A binder at this site on the bacterial acyl-CoA thioester hydrolase YbgC had to solve a mixed chemical problem. A β-strand offered backbone groups for hydrogen bonding, but the surface around it interleaved hydrophobic side chains with charged ones, so covering the greasy parts meant accommodating the charges too. All the complexes here were modeled, and every binding outcome is a prediction from those models rather than a measurement.

Target sequence: MVSMRPVSGELRDGAHHLPVRVYYEDTDAGGVLYHAGHIRFFERGRTEFLRAIGINQSKLNAAATEDRILFVVRKMTIEYLKPALLDDLLDVVTEVYDIAGPRITLKQELRREGEAIATADVLVISIGGNFRPVKLPQEMVDLMWSAGA

Starting binder, 63 residues: MKLTDEQKIEIGKKIMKRFVEEDEDLRKSEAIEYILDGNLLWIILEDKNGKQYIIDINEAALQ

In the starting model, the binder's third strand paired with the target strand around V73 and M76. Its first two helices lay near target R74 and K75, and its first two strands faced the target helix carrying H35, R40 and E43. Each design made one replacement in the reference, meaning the best binder up to that point.

The first design carried D56E in the binder's third strand. D56 had formed a salt bridge with target R46, packed against target V73 and shared a backbone hydrogen bond with it. Predicted binding was greatly reduced, and the starting binder remained the reference. The variant had no reliable pose from which to read contacts. Glutamate keeps the charge and adds only a methylene group, so the chemistry offered no obvious explanation.

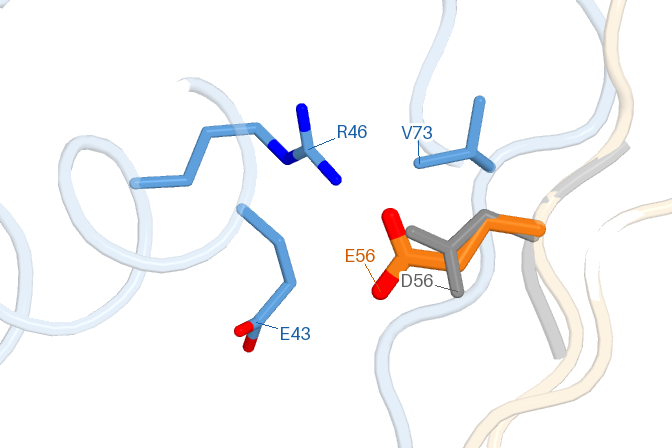
D56E laid onto the reference pose near target E43, R46 and V73, with the old side chain gray, the new one orange and target residues blue. Throughout, dashed lines are the polar contacts of just the one model drawn; some don't hold up in repeat predictions, and the text doesn't count them.

L40F changed a second-strand leucine that rested against target E43. This design underperformed in silico and was set aside. The phenylalanine still packed on E43, but binder E33 lost its hydrogen bond to target H35. The larger, more rigid side chain may have shifted how the sheet sat against the target helix.

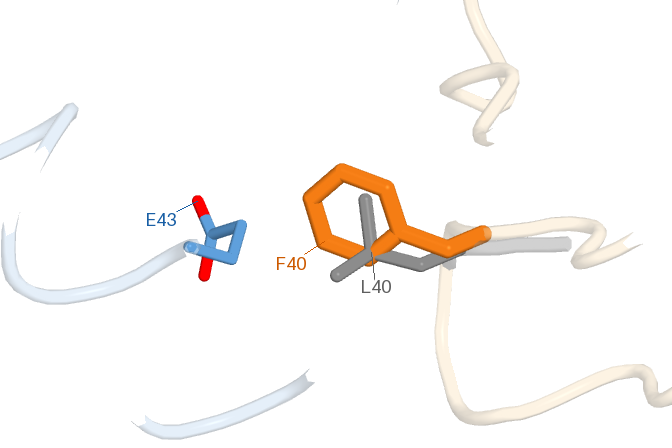
L40F beside target E43.

In the second helix, L26N replaced a leucine that packed against target K75. The result was expected to be a much weaker binder, and it could not be placed on the target with confidence. Leucine can cover the hydrocarbon stem of a lysine, a job that the shorter, polar asparagine would probably do poorly. L26 stayed.

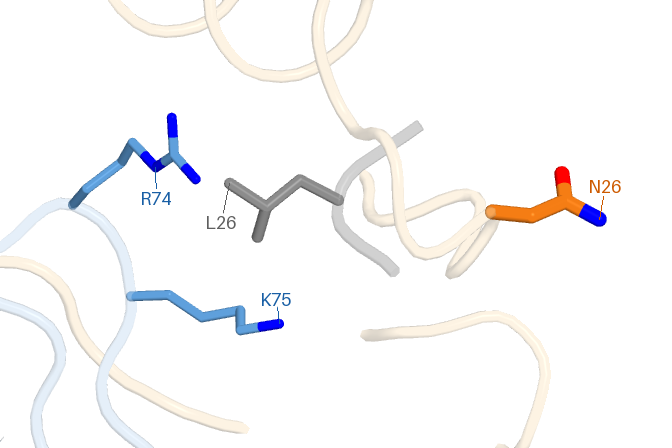
L26N overlaid on the reference pose, with target R74 and K75.

D23Q involved the same target lysine, since binder D23, in the loop between the helices, both packed on K75 and formed a salt bridge with it. The replacement was predicted to be very harmful and was dropped. No dependable pose emerged. Glutamine can hydrogen bond but has no negative charge, so losing the ion pair was a plausible cause.

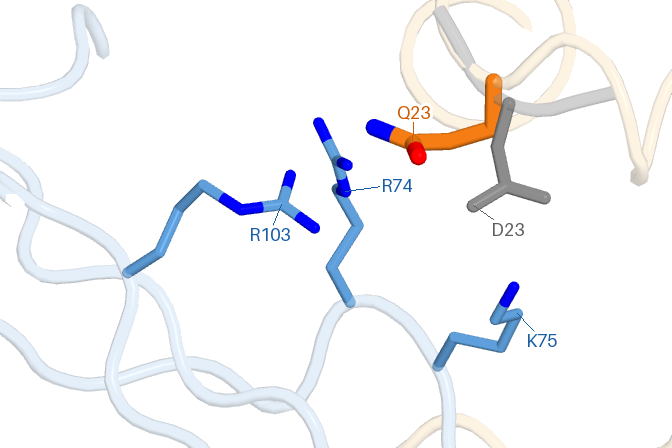
D23Q superposed on the reference pose, with target R74, K75 and R103.

Next came F19L in the first helix, where the phenylalanine lay against target V72 and R74. It was predicted to destabilize the complex severely, so F19 was retained. The binding mode again became uncertain. Leucine is also hydrophobic, which suggested that the ring's size or flat face mattered for covering the valine and arginine.

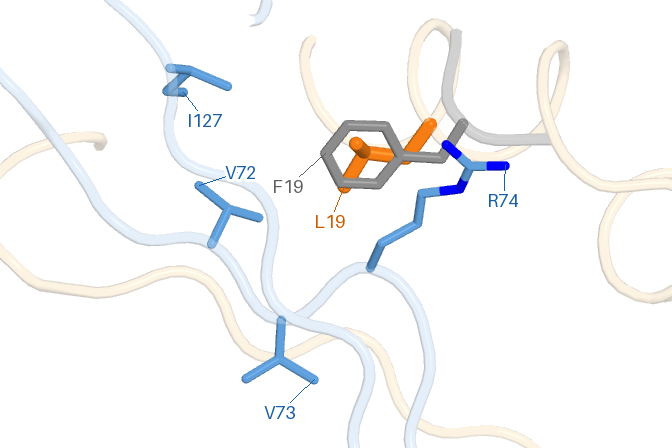
F19L among target V72, V73, R74 and I127.

I11R, also in the first helix, changed an isoleucine that had no consistent contact with the target. Predicted binding was improved, and this design became the reference. The arginine made no regular target contact either, so the contacts did not explain the gain. An indirect effect on the binder's helix or fold was possible.

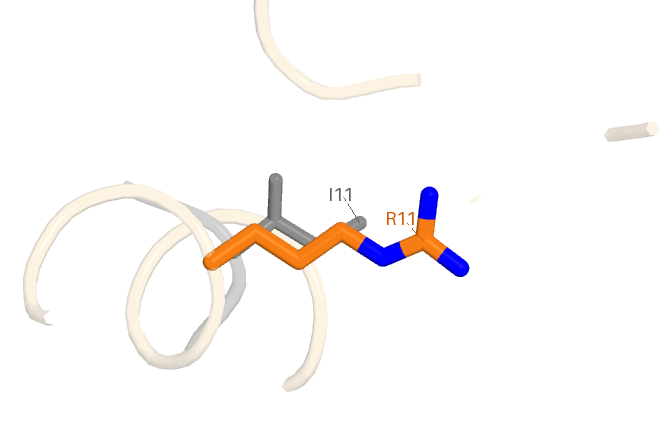
I11R, with no target residue near enough to be drawn.

With R11 in place, I35K altered a first-strand residue that only grazed target H35 and A36. Predicted binding was essentially unchanged, and the replacement was not adopted. The lysine brushed A36, while binder F19 picked up packing against target I125. Position 35 seemed peripheral enough to accept a charge.

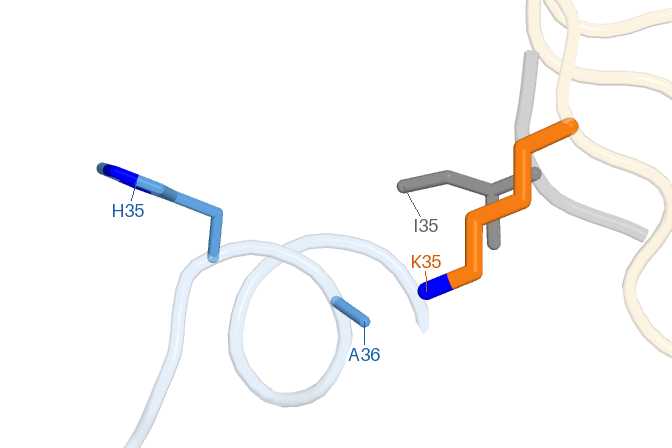
I35K near target H35 and A36.

D56E was then made in the R11 reference, where the aspartate still had its salt bridge to target R46 and its packing and backbone hydrogen bond with target V73. This design outperformed the reference in silico by a wide margin and took its place. E56 kept those interactions and added packing against target E43. The extra methylene may have let it fill more of the interface while still reaching R46.

That could not be the whole explanation, because the same replacement had fared very badly when binder position 11 was isoleucine. Its effect depended on the background, for reasons the contacts did not reveal. The starting binder's pose may have been easily upset, which would also call for caution in reading the large losses at positions 19, 23 and 26.

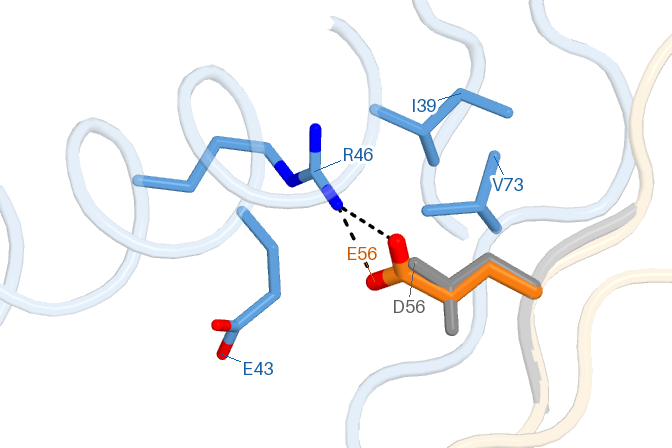
D56E with target I39, E43, R46 and V73.

The reference now held both R11 and E56. E46Q removed a charge from its second strand, at a position with no steady hold on the target. The replacement was predicted to be harmless but brought no benefit, so it was not kept. Q46 likewise stayed clear of the target, which probably explained the indifference.

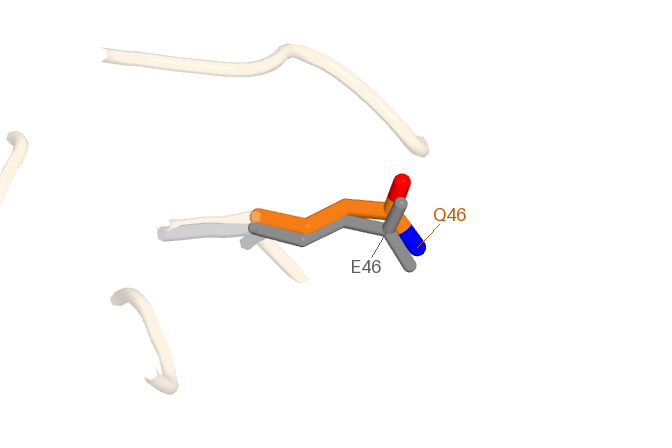
E46Q, with no target residue within drawing range.

I55L swapped one isomer for another in the third strand, where I55 made only glancing contact with target V73 and R74. The design was expected to be a weaker binder and was discarded. Leucine touched the same residues just as lightly, but binder E56 now sat close to the like charge of target E43. β-branched isoleucine suits strands better than leucine does, and it may have helped hold its acidic neighbor in position.

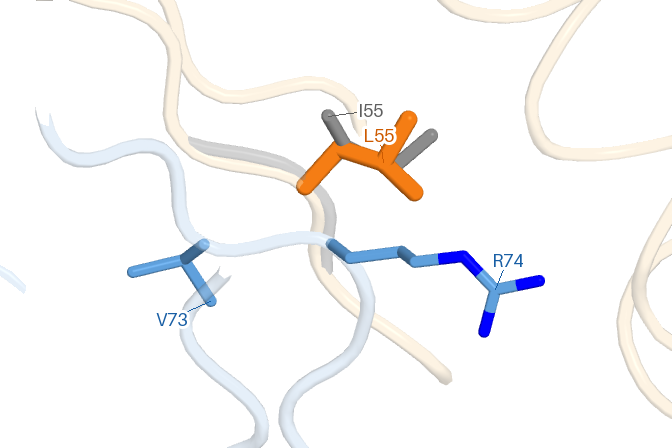
I55L alongside target V73 and R74.

R18I replaced a first-helix arginine that, in the current reference, packed on target F131 and hydrogen bonded to its backbone. The design performed about as well as the reference in silico, and R18 stayed. Isoleucine could not make the hydrogen bond and scarcely reached F131. Those contacts therefore appeared dispensable, perhaps because an exposed hydrogen bond gains little over one made with water.

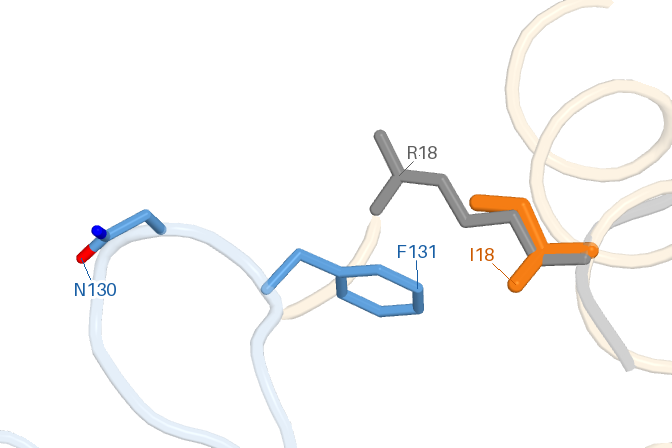
R18I near target N130 and F131.

E21K reversed a charge on the same helix, at a residue without a persistent target contact. This left predicted binding about where it was, and the reference stood. The lysine found no lasting partner on the target, so the sign of the charge seemed to matter little here.

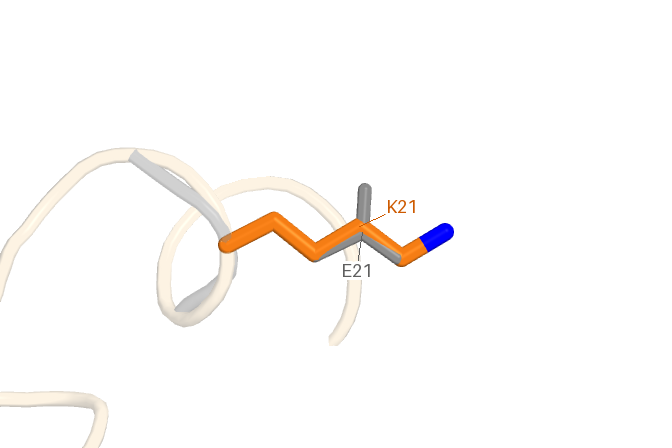
E21K, with no target residue close enough to show.

In the first strand, A31V enlarged an alanine that did not regularly touch the target. The replacement was predicted to be neutral and was not carried forward. Valine also remained out of contact. Elsewhere, binder K51 began packing on target T77, apparently too small an addition to matter.

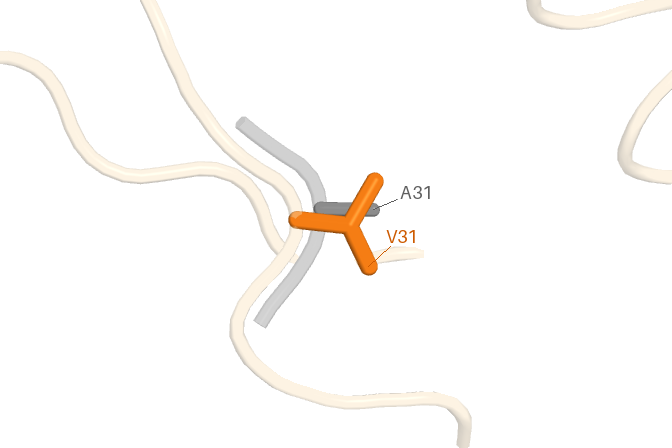
A31V, with no target residue nearby to draw.

A61I lay in the binder's C-terminal loop, where the alanine lightly touched target L70, V72 and F131. The design was expected to bind about as well as the reference, which was retained. Isoleucine packed properly against L70 and V72, but binder R18 lost its hydrogen bond to the backbone of target F131. The changes might have offset each other, although R18I had suggested that this bond was worth little. Extra packing from a terminal loop may simply have added little.

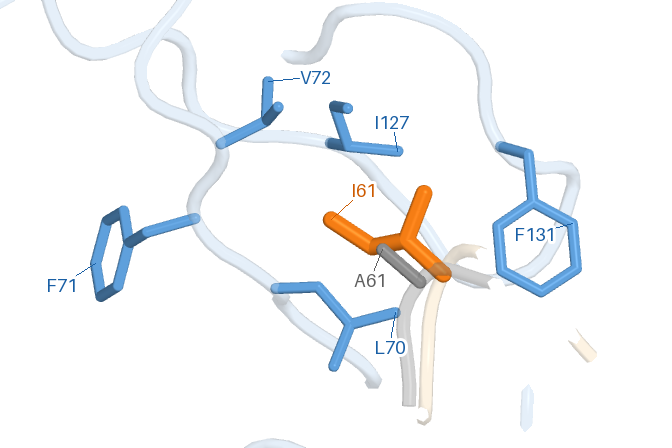
A61I among target L70, F71, V72, I127 and F131.

E22W replaced a first-helix glutamate that formed a salt bridge with target R74. Predicted binding showed no real change, and E22 stayed. The tryptophan packed against R74 and target P133. Its broad ring may have recovered through packing roughly what was lost with the ion pair.

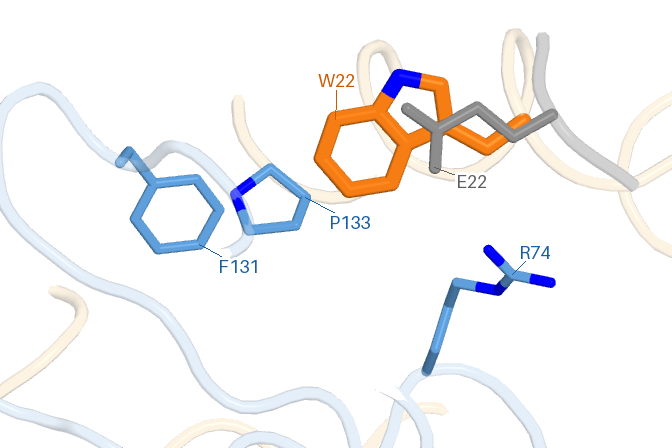
E22W with target R74, F131 and P133.

I54F returned to the third strand. I54 had packed against target I39, M76 and I78 and shared a backbone hydrogen bond with M76. The replacement was predicted to destabilize the complex and was rejected. Phenylalanine preserved all of those contacts, but binder W42 lost its packing on target A36, and binder E56 came close to the negative charge of target E43. The ring was probably too bulky for this hydrophobic patch and disturbed its neighbors.

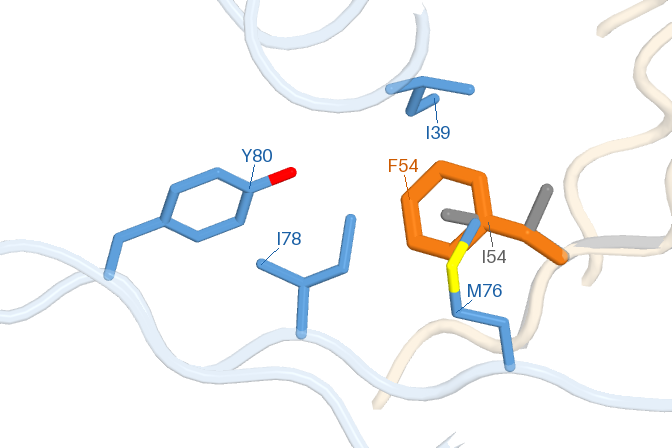
I54F against target I39, M76, I78 and Y80.

E56V changed the glutamate that bridged to target R46, packed on target E43 and V73, and hydrogen bonded to V73 through the backbone. The design underperformed in silico, so E56 remained. Valine kept both V73 interactions but lost the salt bridge and the E43 packing, and the hydrogen bond from binder E33 to target H35 also disappeared. Strand pairing alone seemed insufficient, with glutamate's charge and reach likely contributing in this background.

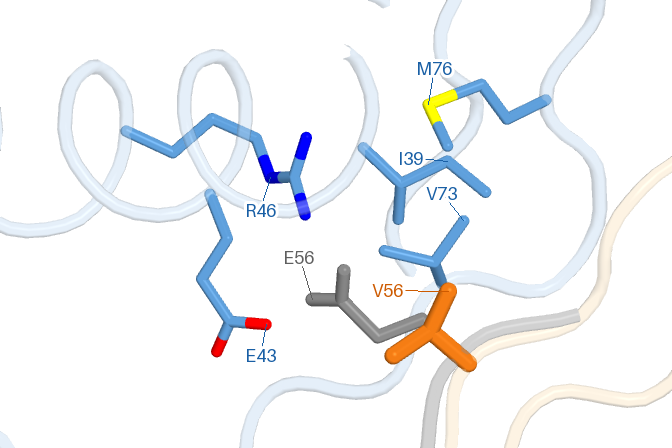
E56V with target I39, E43, R46, V73 and M76.

Y53P replaced a third-strand tyrosine that lay across target K75 and T77. Predicted binding was reduced, and the replacement was not kept. Proline still packed on K75 but no longer on T77, and binder D23 lost its own packing against K75. Besides being smaller, proline lacks a backbone NH and restricts the chain, so it may have distorted the strand.

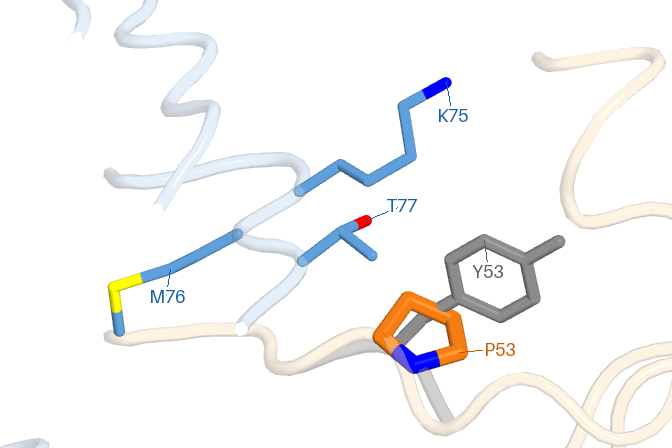
Y53P beside target K75, M76 and T77.

The best design overall carried just I11R and D56E. It had a confidently modeled interface and was expected to be a much stronger binder than the starting sequence.

Final binder: MKLTDEQKIERGKKIMKRFVEEDEDLRKSEAIEYILDGNLLWIILEDKNGKQYIIEINEAALQ

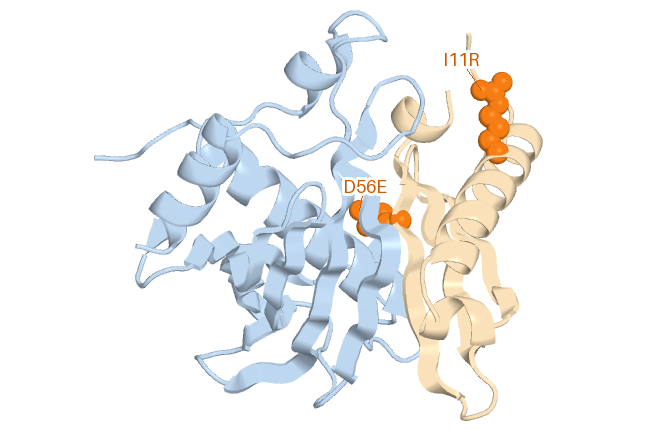
The whole final complex, with the target pale blue, the binder pale orange and the side chains that differ from the start as orange spheres.

For this target, the predictions favored a well-fitted pairing strand, with binder positions 54, 56 and 58 hydrogen bonded to the backbone of target M76, V73 and F71. Tyrosine was preferred at binder position 53 and isoleucine at 54 and 55. At 56 they favored glutamate reaching target R46, but only alongside binder R11, which itself made no steady target contact.

Around target V72, R74 and K75, the predictions favored the binder's aromatic F19, acidic D23 and hydrophobic L26, although these were tested only in the starting background. Against the target helix, leucine was preferred to phenylalanine at binder position 40. Binder D25, E33, D37 and W42 also made interface contacts but were never varied. Positions 18, 21, 22, 31, 35, 46 and 61 each tolerated the replacement tried, with no predicted gain.

The changes to avoid, on these predictions, were extra bulk at binder positions 40 and 54, proline in the pairing strand, loss of the acid at 23 or 56, and shifts that brought binder E56 too close to the negative charge of target E43.